The target was an HTH marR-type domain-containing protein from Actinomycetes: MATELTRISADLRTTMESLLGTIDDLARELVRVLGVNQTDRRALELIILAGEKSMTPGILADRLGLTAAGTTIVLNRLEKMGYVSRSLHPTDRRRVIVLATDLAARRISELLHPLLDRGGKLLASDYDAREIAFVVEFLNRTIALQQEHLDHLRELDPYPH

The starting design was a 79-residue minibinder: SEDEENKEIVLLFLASQAFAGGFPQPIYFKYELKELVKKFKKKNPNSKFYKFLKKAYKKAKKTGDVDEVFDEIVDFLDQ

Modelled complex:
């Protein structure tokens, strides 16, 4: 009992570390293949999440923690790669909006599609609904514990120097 | 049957999204859904699958709310 629980707990830790590590490695390789850097990736991600309505260079600068000049450099590089475009806001022509392009969508999807396709088939063929529901339940309980602790940490003052 | 085949195609699309964690979900969800719409247009443009998925893609593109569109596709399959 105690030896089995200890072994299973070590396996869970190792598996979680490997999962997080491979997610990070995949993200890094996607950035490299797309020909962008990490700041460009963060910018592209924010632009994608904002959709067609709301991303402006000013909002992007604030979210990236960059100056206006620094944000312009990022946007020029992404536009040169063909990953973003700038246009006038549809209802306020004094405002510029930033949008991700079809090229960005196509390249990201081409790079991820083999993983997504094989993963979908894995879920559909190798696991039943009860097994997947158990994994989802476990992960949700873990997330809830971490969120509760995160809320607690956010109430604390920083340690003094 | 054709309906069972079409349902399986859409189910595999939805299942594949589970592996998208950690990446910008909205852009490739919309791109992959666009490609799925094209597939059903070629297969049968009069089918309820093509008509529904075309509307789903339009909504995803207009609103950017891919989670809501995902749930609507799930609901469609349960009919």
């Amino acid at each position: 009992m105690a030896t089995e629980l200890t072994r299973i707990s070590a396996d869970l830790r190792t598996t979680m570390e490997s999962l997080l590590g491979t997610i990070d490695d995949l993200a890094r390789e996607l950035v490299r293949v797309l020909g962008v850097n990490q700041t460009d990736r963060r910018a592209l991600e924010l632009i994608i999440l904002a959709g067609e309505k709301s991303m402006t260079p000013g909002i992007l600068a604030d979210r990236l923690g960059l100056t206006a000049a620094g944000t312009t450099i990022v946007l020029n590089r992404l536009e040169k790669m063909g990953y973003v475009s700038r246009s006038l806001h549809p209802t306020d022509r004094r405002r510029v909006i930033v949008l991700a392009t079809d090229l960005a969508a196509r390249r990201i999807s081409e790079l991820l599609h083999p993983l997504l396709d094989r993963g979908g088939k894995l879920l559909a063929s190798d696991y039943d609904a009860r097994e997947i529901a158990f994994v989802v339940e476990f992960l949700n309980r873990t997330i809830a514990l971490q969120q509760e602790h995160l809320d607690h940490l956010r109430e604390l003052d920083p340690y003094p120097h | 049957s054709e309906d069972e085949e079409n349902k399986e195609i859409v189910l595999l699309f939805l299942a594949s999204q589970a592996f998208a964690g950690g990446f910008p979900q909205p852009i490739y969800f919309k791109y992959e859904l666009k490609e799925l719409v094209k597939k059903f247009k070629k297969k049968n443009p009069n089918s309820k699958f093509y008509k529904f998925l075309k509307k789903a893609y339009k909504k995803a593109k207009k609103t950017g709310d891919v989670d809501e569109v995902f749930d609507e596709i799930v609901d469609f399959l349960d009919q």

The site was largely helical, with a nonpolar patch formed by target Leu30, Ile48, Ile108, Leu112 and Leu116 alongside polar residues such as Glu45 and His113. The binder's first helix lay along target residues 116 to 123, its following loop reached toward target Leu30, and its second helix spanned target Ile48 and residues 104 to 116. All structures and binding effects described here were computed rather than measured. Each candidate was compared with the baseline, the best design up to that point.

Changing serine 16 to arginine left predicted binding unchanged. In the first helix, serine had touched target Leu116, while arginine also reached His113 and formed a salt bridge with Asp117. The charges were complementary, but this brought no clear advantage, and the baseline stood.

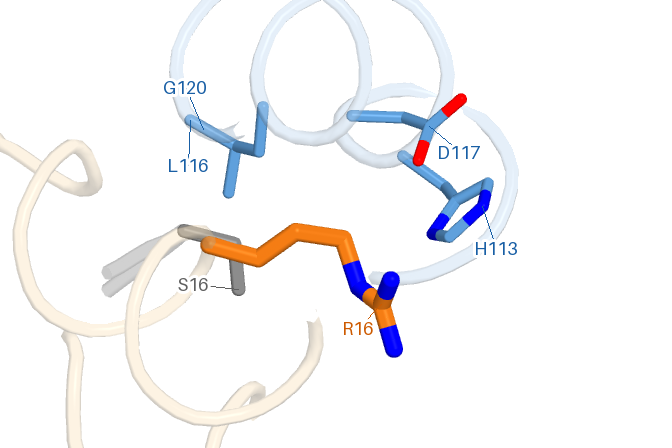
Serine 16 to arginine, with the old side chain in gray, the new one in orange, and target His113, Leu116, Asp117 and Gly120 in blue. In every panel, a dashed line is a polar contact in that particular model; some don't hold up in repeat predictions, and the text doesn't count them.

A candidate combining glutamate 2 to aspartate with proline 26 to aspartate came out level in the prediction. Binder position 2 had no lasting target contact in either form. In the second helix, Pro26 had rested on target Ile48 and Leu49, whereas aspartate only grazed Leu49, suggesting that this packing was dispensable.

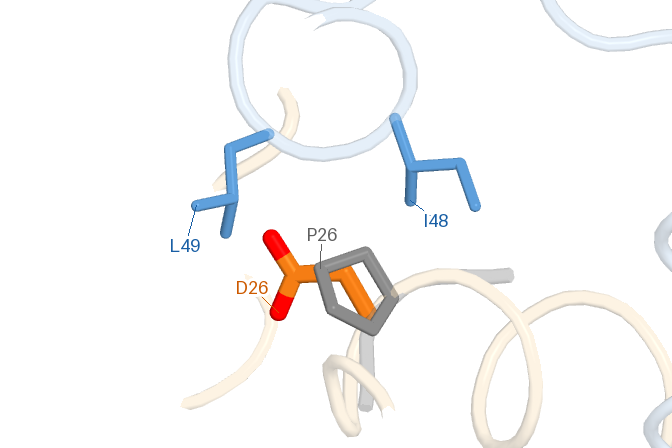
Proline 26 to aspartate, beside target Ile48 and Leu49.

With phenylalanine 23 to glutamate and lysine 62 to tryptophan, the modelled interface was neither better nor worse. Binder residue 23 exchanged nonpolar contacts with target Leu26, Ala27, Leu30 and Leu112 for a salt bridge to Arg41, close to the like charge of Glu45. In the third helix, binder Trp62 lay against target Glu52 and Lys53, with a hydrogen bond between its backbone and that of Glu52. Gains and losses may have cancelled.

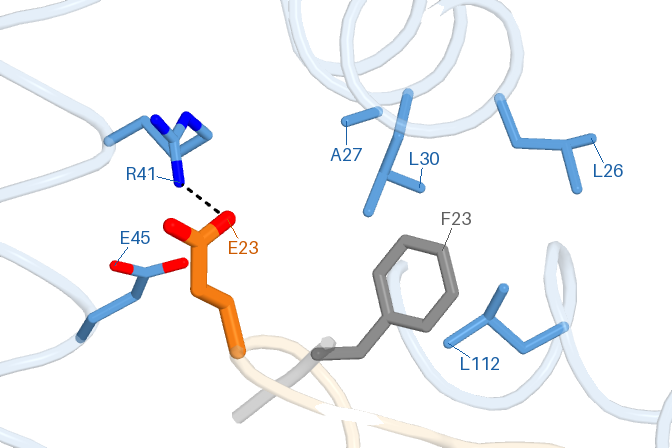
Phenylalanine 23 to glutamate, with target Leu30, Arg41, Glu45 and Leu112.

Alanine 15 to serine, together with phenylalanine 23 to leucine, made no clear difference to predicted binding. Binder Ser15 still met target Gly120, but the smaller loop residue only brushed target Leu112 and Leu115. New contacts from binder Phe19 and Ala20 may have compensated for the missing ring.

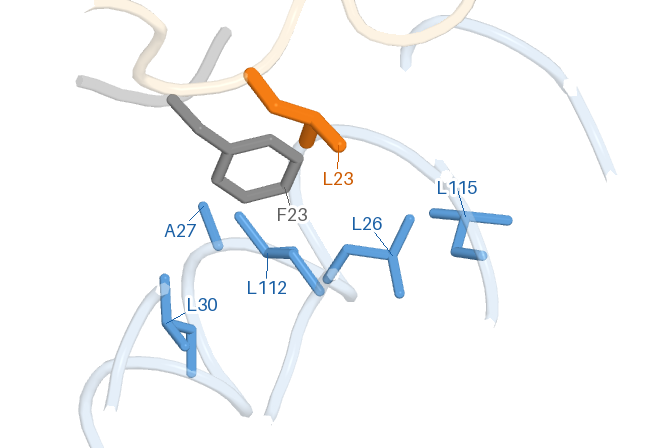
Phenylalanine 23 to leucine, among target Leu26, Ala27, Leu30, Leu112 and Leu115.

The pairing of alanine 15 to methionine and glutamate 32 to aspartate matched the baseline in the prediction. Methionine extended beyond target Gly120 to Leu123 and Ala124, while the shorter acid moved its hydrogen bond from target His113 to Ser109. The broader packing yielded no net benefit.

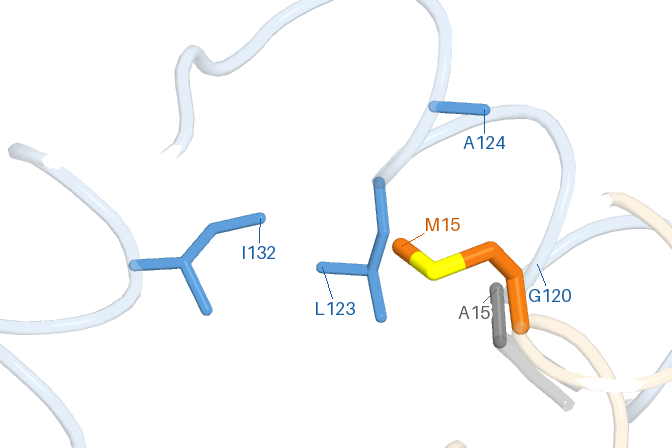
Alanine 15 to methionine, near target Gly120, Leu123 and Ala124.

After a change of lysine 61 to arginine, predicted binding stayed about the same. A glancing contact between the binder's third helix and target Glu52 became a salt bridge. Such pairs often contribute little at a surface, where water competes for both charges.

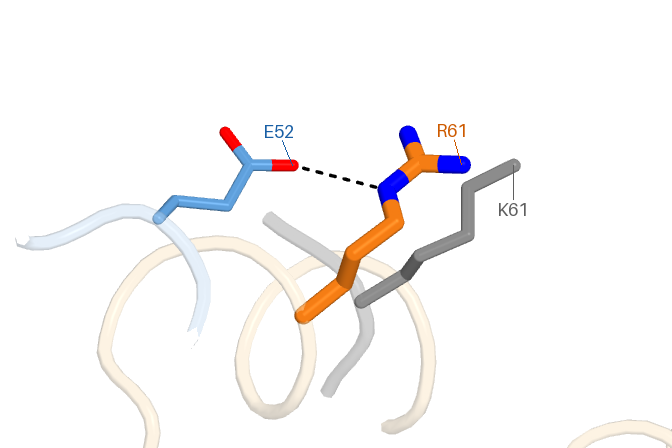
Lysine 61 to arginine, opposite target Glu52.

Tyrosine 31 to serine left the candidate on a par with the baseline in the prediction. This second-helix ring had covered target Ala105, Arg106 and Ser109, which serine scarcely reached. A new hydrogen bond from binder Glu32 to target Ser109 may have offset the loss. The starting design remained the baseline.

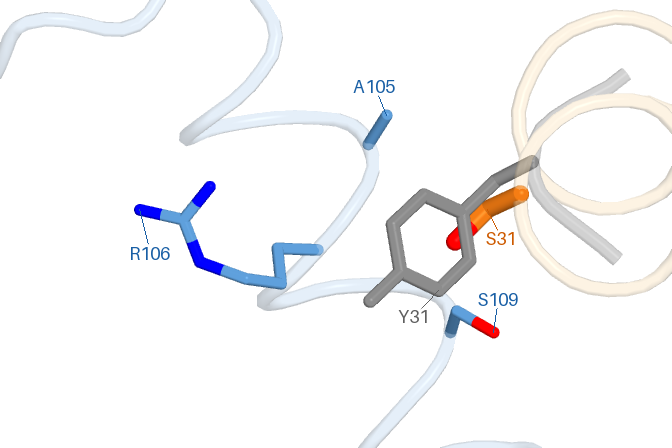
Tyrosine 31 to serine, beside target Ala105, Arg106 and Ser109.

On changing phenylalanine 23 to tryptophan, the modelled interface improved. The larger ring kept target Leu30 and Leu112, left Leu26 and Ala27, and reached Arg41 and Ile108. An indole offers a broad face to both aliphatic and arginine side chains, which plausibly suited this mixed surface. Binder Trp23 was carried forward.

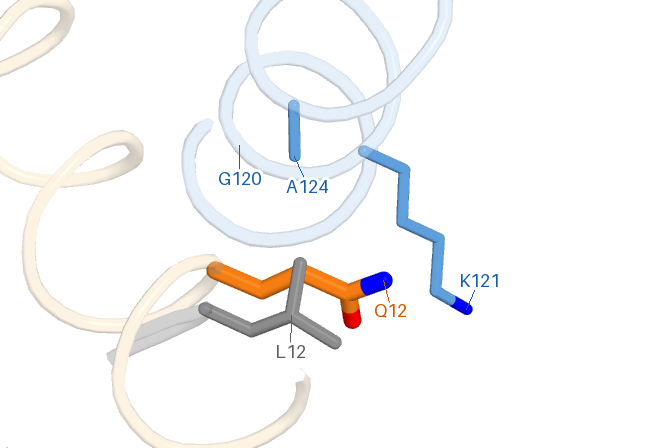
Leucine 12 to glutamine, near target Gly120, Lys121 and Ala124.

That glutamine substitution belonged to a separate candidate, made from the starting design just before the tryptophan change. It combined leucine 12 to glutamine with proline 26 to leucine, and predicted binding was unchanged. Binder residue 12, in the first helix, shifted from target Lys121 to Gly120, while binder Leu26 retained target Leu49 but lost Ile48. Both positions appeared tolerant, and neither change was kept, so the new baseline differed from the start only by phenylalanine 23 to tryptophan.

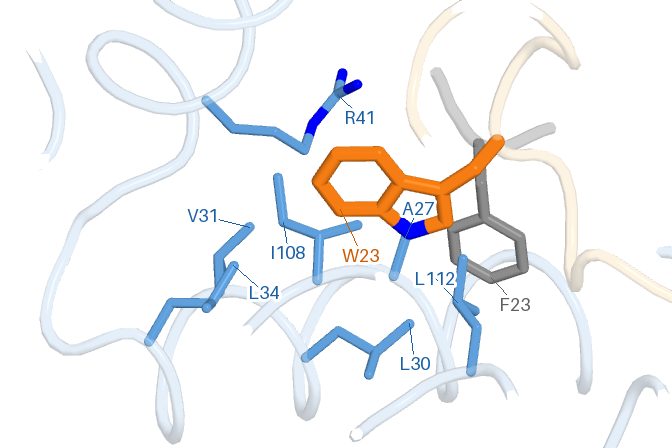
Phenylalanine 23 to tryptophan, among target Leu30, Arg41, Ile108 and Leu112.

Tyrosine 31 to methionine came out behind the new baseline in the prediction. Methionine kept target Ala105 and Ser109 but exchanged Arg106 for Ile108. Because serine had been tolerated here in the starting design, loss of the ring alone was not a sufficient explanation, and the contacts left the cause unclear.

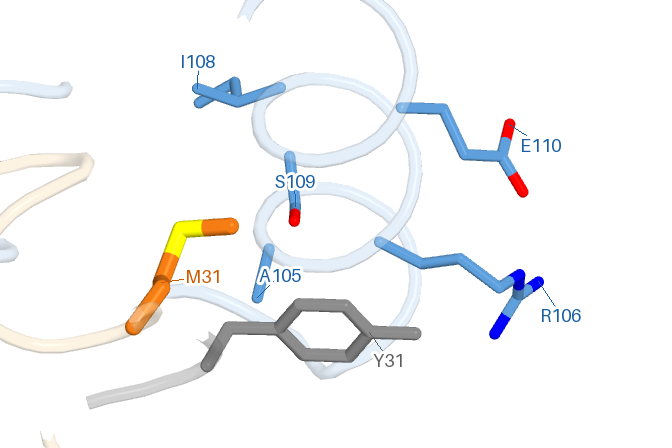
Tyrosine 31 to methionine, with target Ala105, Arg106, Ile108 and Ser109.

When the change was isoleucine 27 to threonine, predicted binding was reduced. This second-helix residue still touched target Ile48 and Ile108 but no longer reached Glu45. A smaller side chain bearing a hydroxyl probably fitted less well between the nonpolar isoleucines, and binder Ile27 was retained.

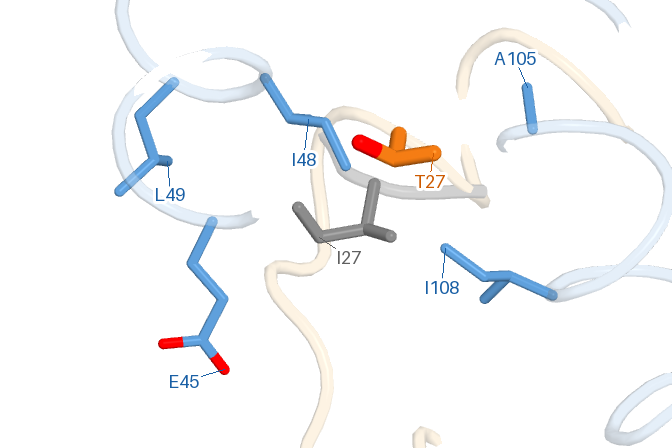
Isoleucine 27 to threonine, near target Glu45, Ile48 and Ile108.

Reverting tryptophan 23 to phenylalanine while changing proline 24 to alanine left predicted binding unchanged. Binder Phe23 now lay against target Leu30, Glu45 and Ile48. At the start of the second helix, binder residue 24 left target Glu45 and lightly touched Ile108 and Leu112. Alanine may have made up for the loss of tryptophan, although it was not tested alone. The baseline was kept.

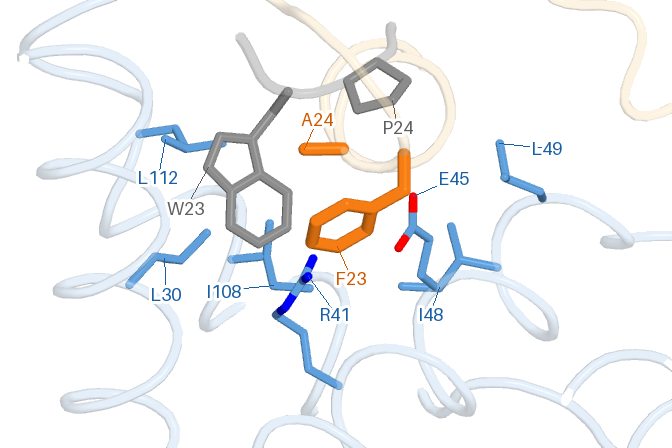
Tryptophan 23 to phenylalanine and proline 24 to alanine, with the old binder laid onto the new pose near target Leu30, Glu45, Ile48, Ile108 and Leu112.

With alanine 15 to proline, the modelled interface deteriorated. Binder Ala15 had contacted target Leu123, but the variant could not be placed reliably, so its contacts were unknown. Proline lacks the backbone amide hydrogen needed within a helix and may have distorted the first helix, where serine and methionine had been tolerated.

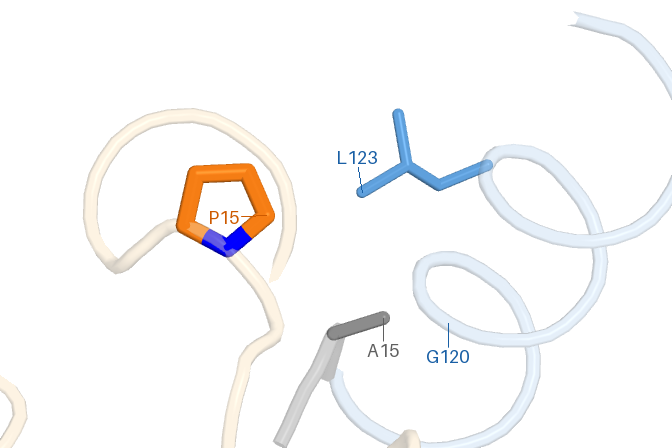
Alanine 15 to proline, with the variant laid onto the earlier design's pose beside target Gly120 and Leu123.

Proline 24 to leucine came out ahead in the prediction. Where proline had touched target Glu45, leucine reached Leu30, Ile108 and Leu112. Binder Trp23 in turn moved off target Leu30 and Leu112 and gained Leu44 and Glu45. Leucine probably filled the nonpolar patch while the indole covered adjacent surface. This candidate became the baseline.

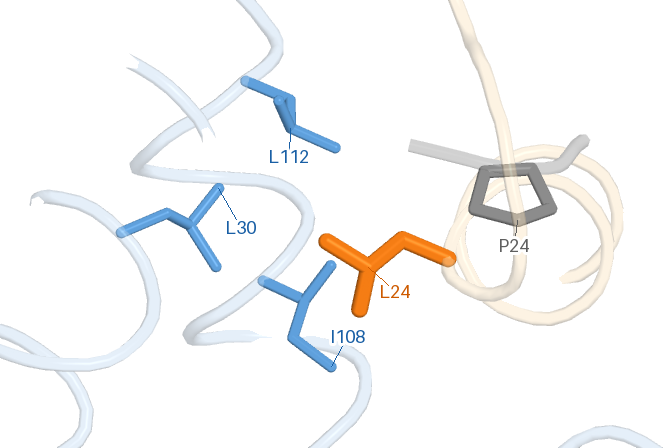
Proline 24 to leucine, with the old binder laid onto the new pose among target Leu30, Ile108 and Leu112.

For alanine 20 to leucine combined with glutamate 72 to leucine, predicted binding was improved. In the loop, alanine had hardly reached target Leu116, whereas leucine settled against both Leu112 and Leu116. Binder position 72, in the fourth helix, made no persistent target contact before or after. Added nonpolar packing was the likelier cause, but the changes were not separated, and both were kept.

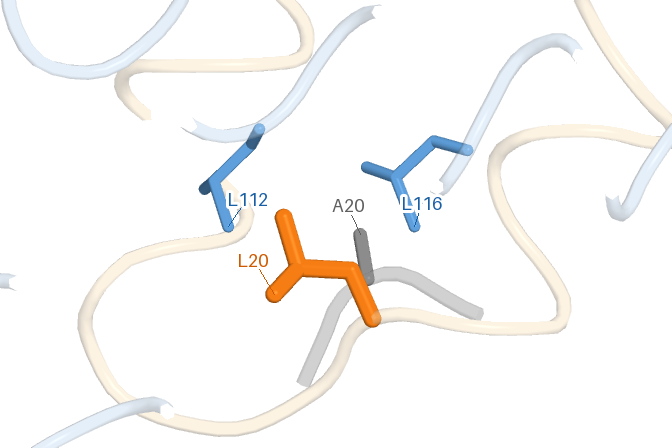
Alanine 20 to leucine, beside target Leu112 and Leu116.

Serine 16 to arginine and glycine 64 to asparagine together improved the modelled interface, and both were adopted. Arginine again extended from target Leu116 to His113 and a salt bridge with Asp117. Binder Asn64, in a loop where glycine had made no stable contact, formed hydrogen bonds to the backbone of target Ile48 and Leu49 and touched Gly51. The earlier neutral result for arginine pointed toward asparagine, but the baseline had since changed, so neither could take sole credit.

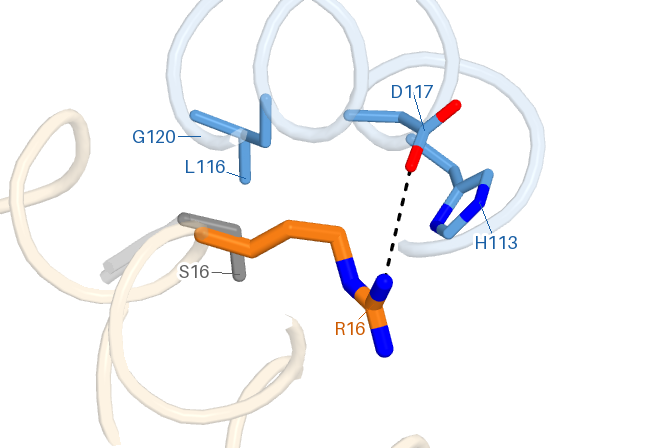
Serine 16 to arginine, with target His113, Leu116, Asp117 and Gly120.

This candidate was the best overall and came out far ahead of the starting design in the prediction, with a confidently modelled interface. It carried Arg16, Leu20, Trp23, Leu24, Asn64 and Leu72 in the sequence: SEDEENKEIVLLFLARQAFLGGWLQPIYFKYELKELVKKFKKKNPNSKFYKFLKKAYKKAKKTNDVDEVFDLIVDFLDQ

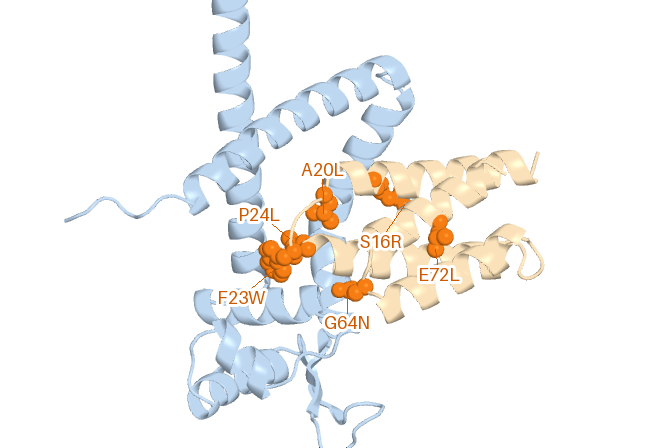
The final complex, with the target in pale blue, the binder in pale orange and side chains differing from the start as orange spheres.

Overall, the predictions favored a nonpolar centre, with binder Leu20, Leu24, Ile27 and Tyr28 covering target Leu30, Ile48, Ile108, Leu112 and Leu116. Beside it they favored tryptophan at binder position 23, against the target helix bearing Arg41 and Glu45, although phenylalanine had sufficed when paired with binder Ala24. Binder Phe19 extended the packing to target Leu123 but, like binder Tyr28, was never varied. Polar contacts surrounded this centre: binder Arg16 with target Asp117, binder Tyr28 and Glu32 with target His113, binder Lys34 with target Asp102, and binder Asn64 with the target backbone. An added salt bridge did not by itself improve predicted binding. The changes to avoid, according to the predictions, were proline at binder position 15, the smaller and more polar threonine at 27, and methionine at 31.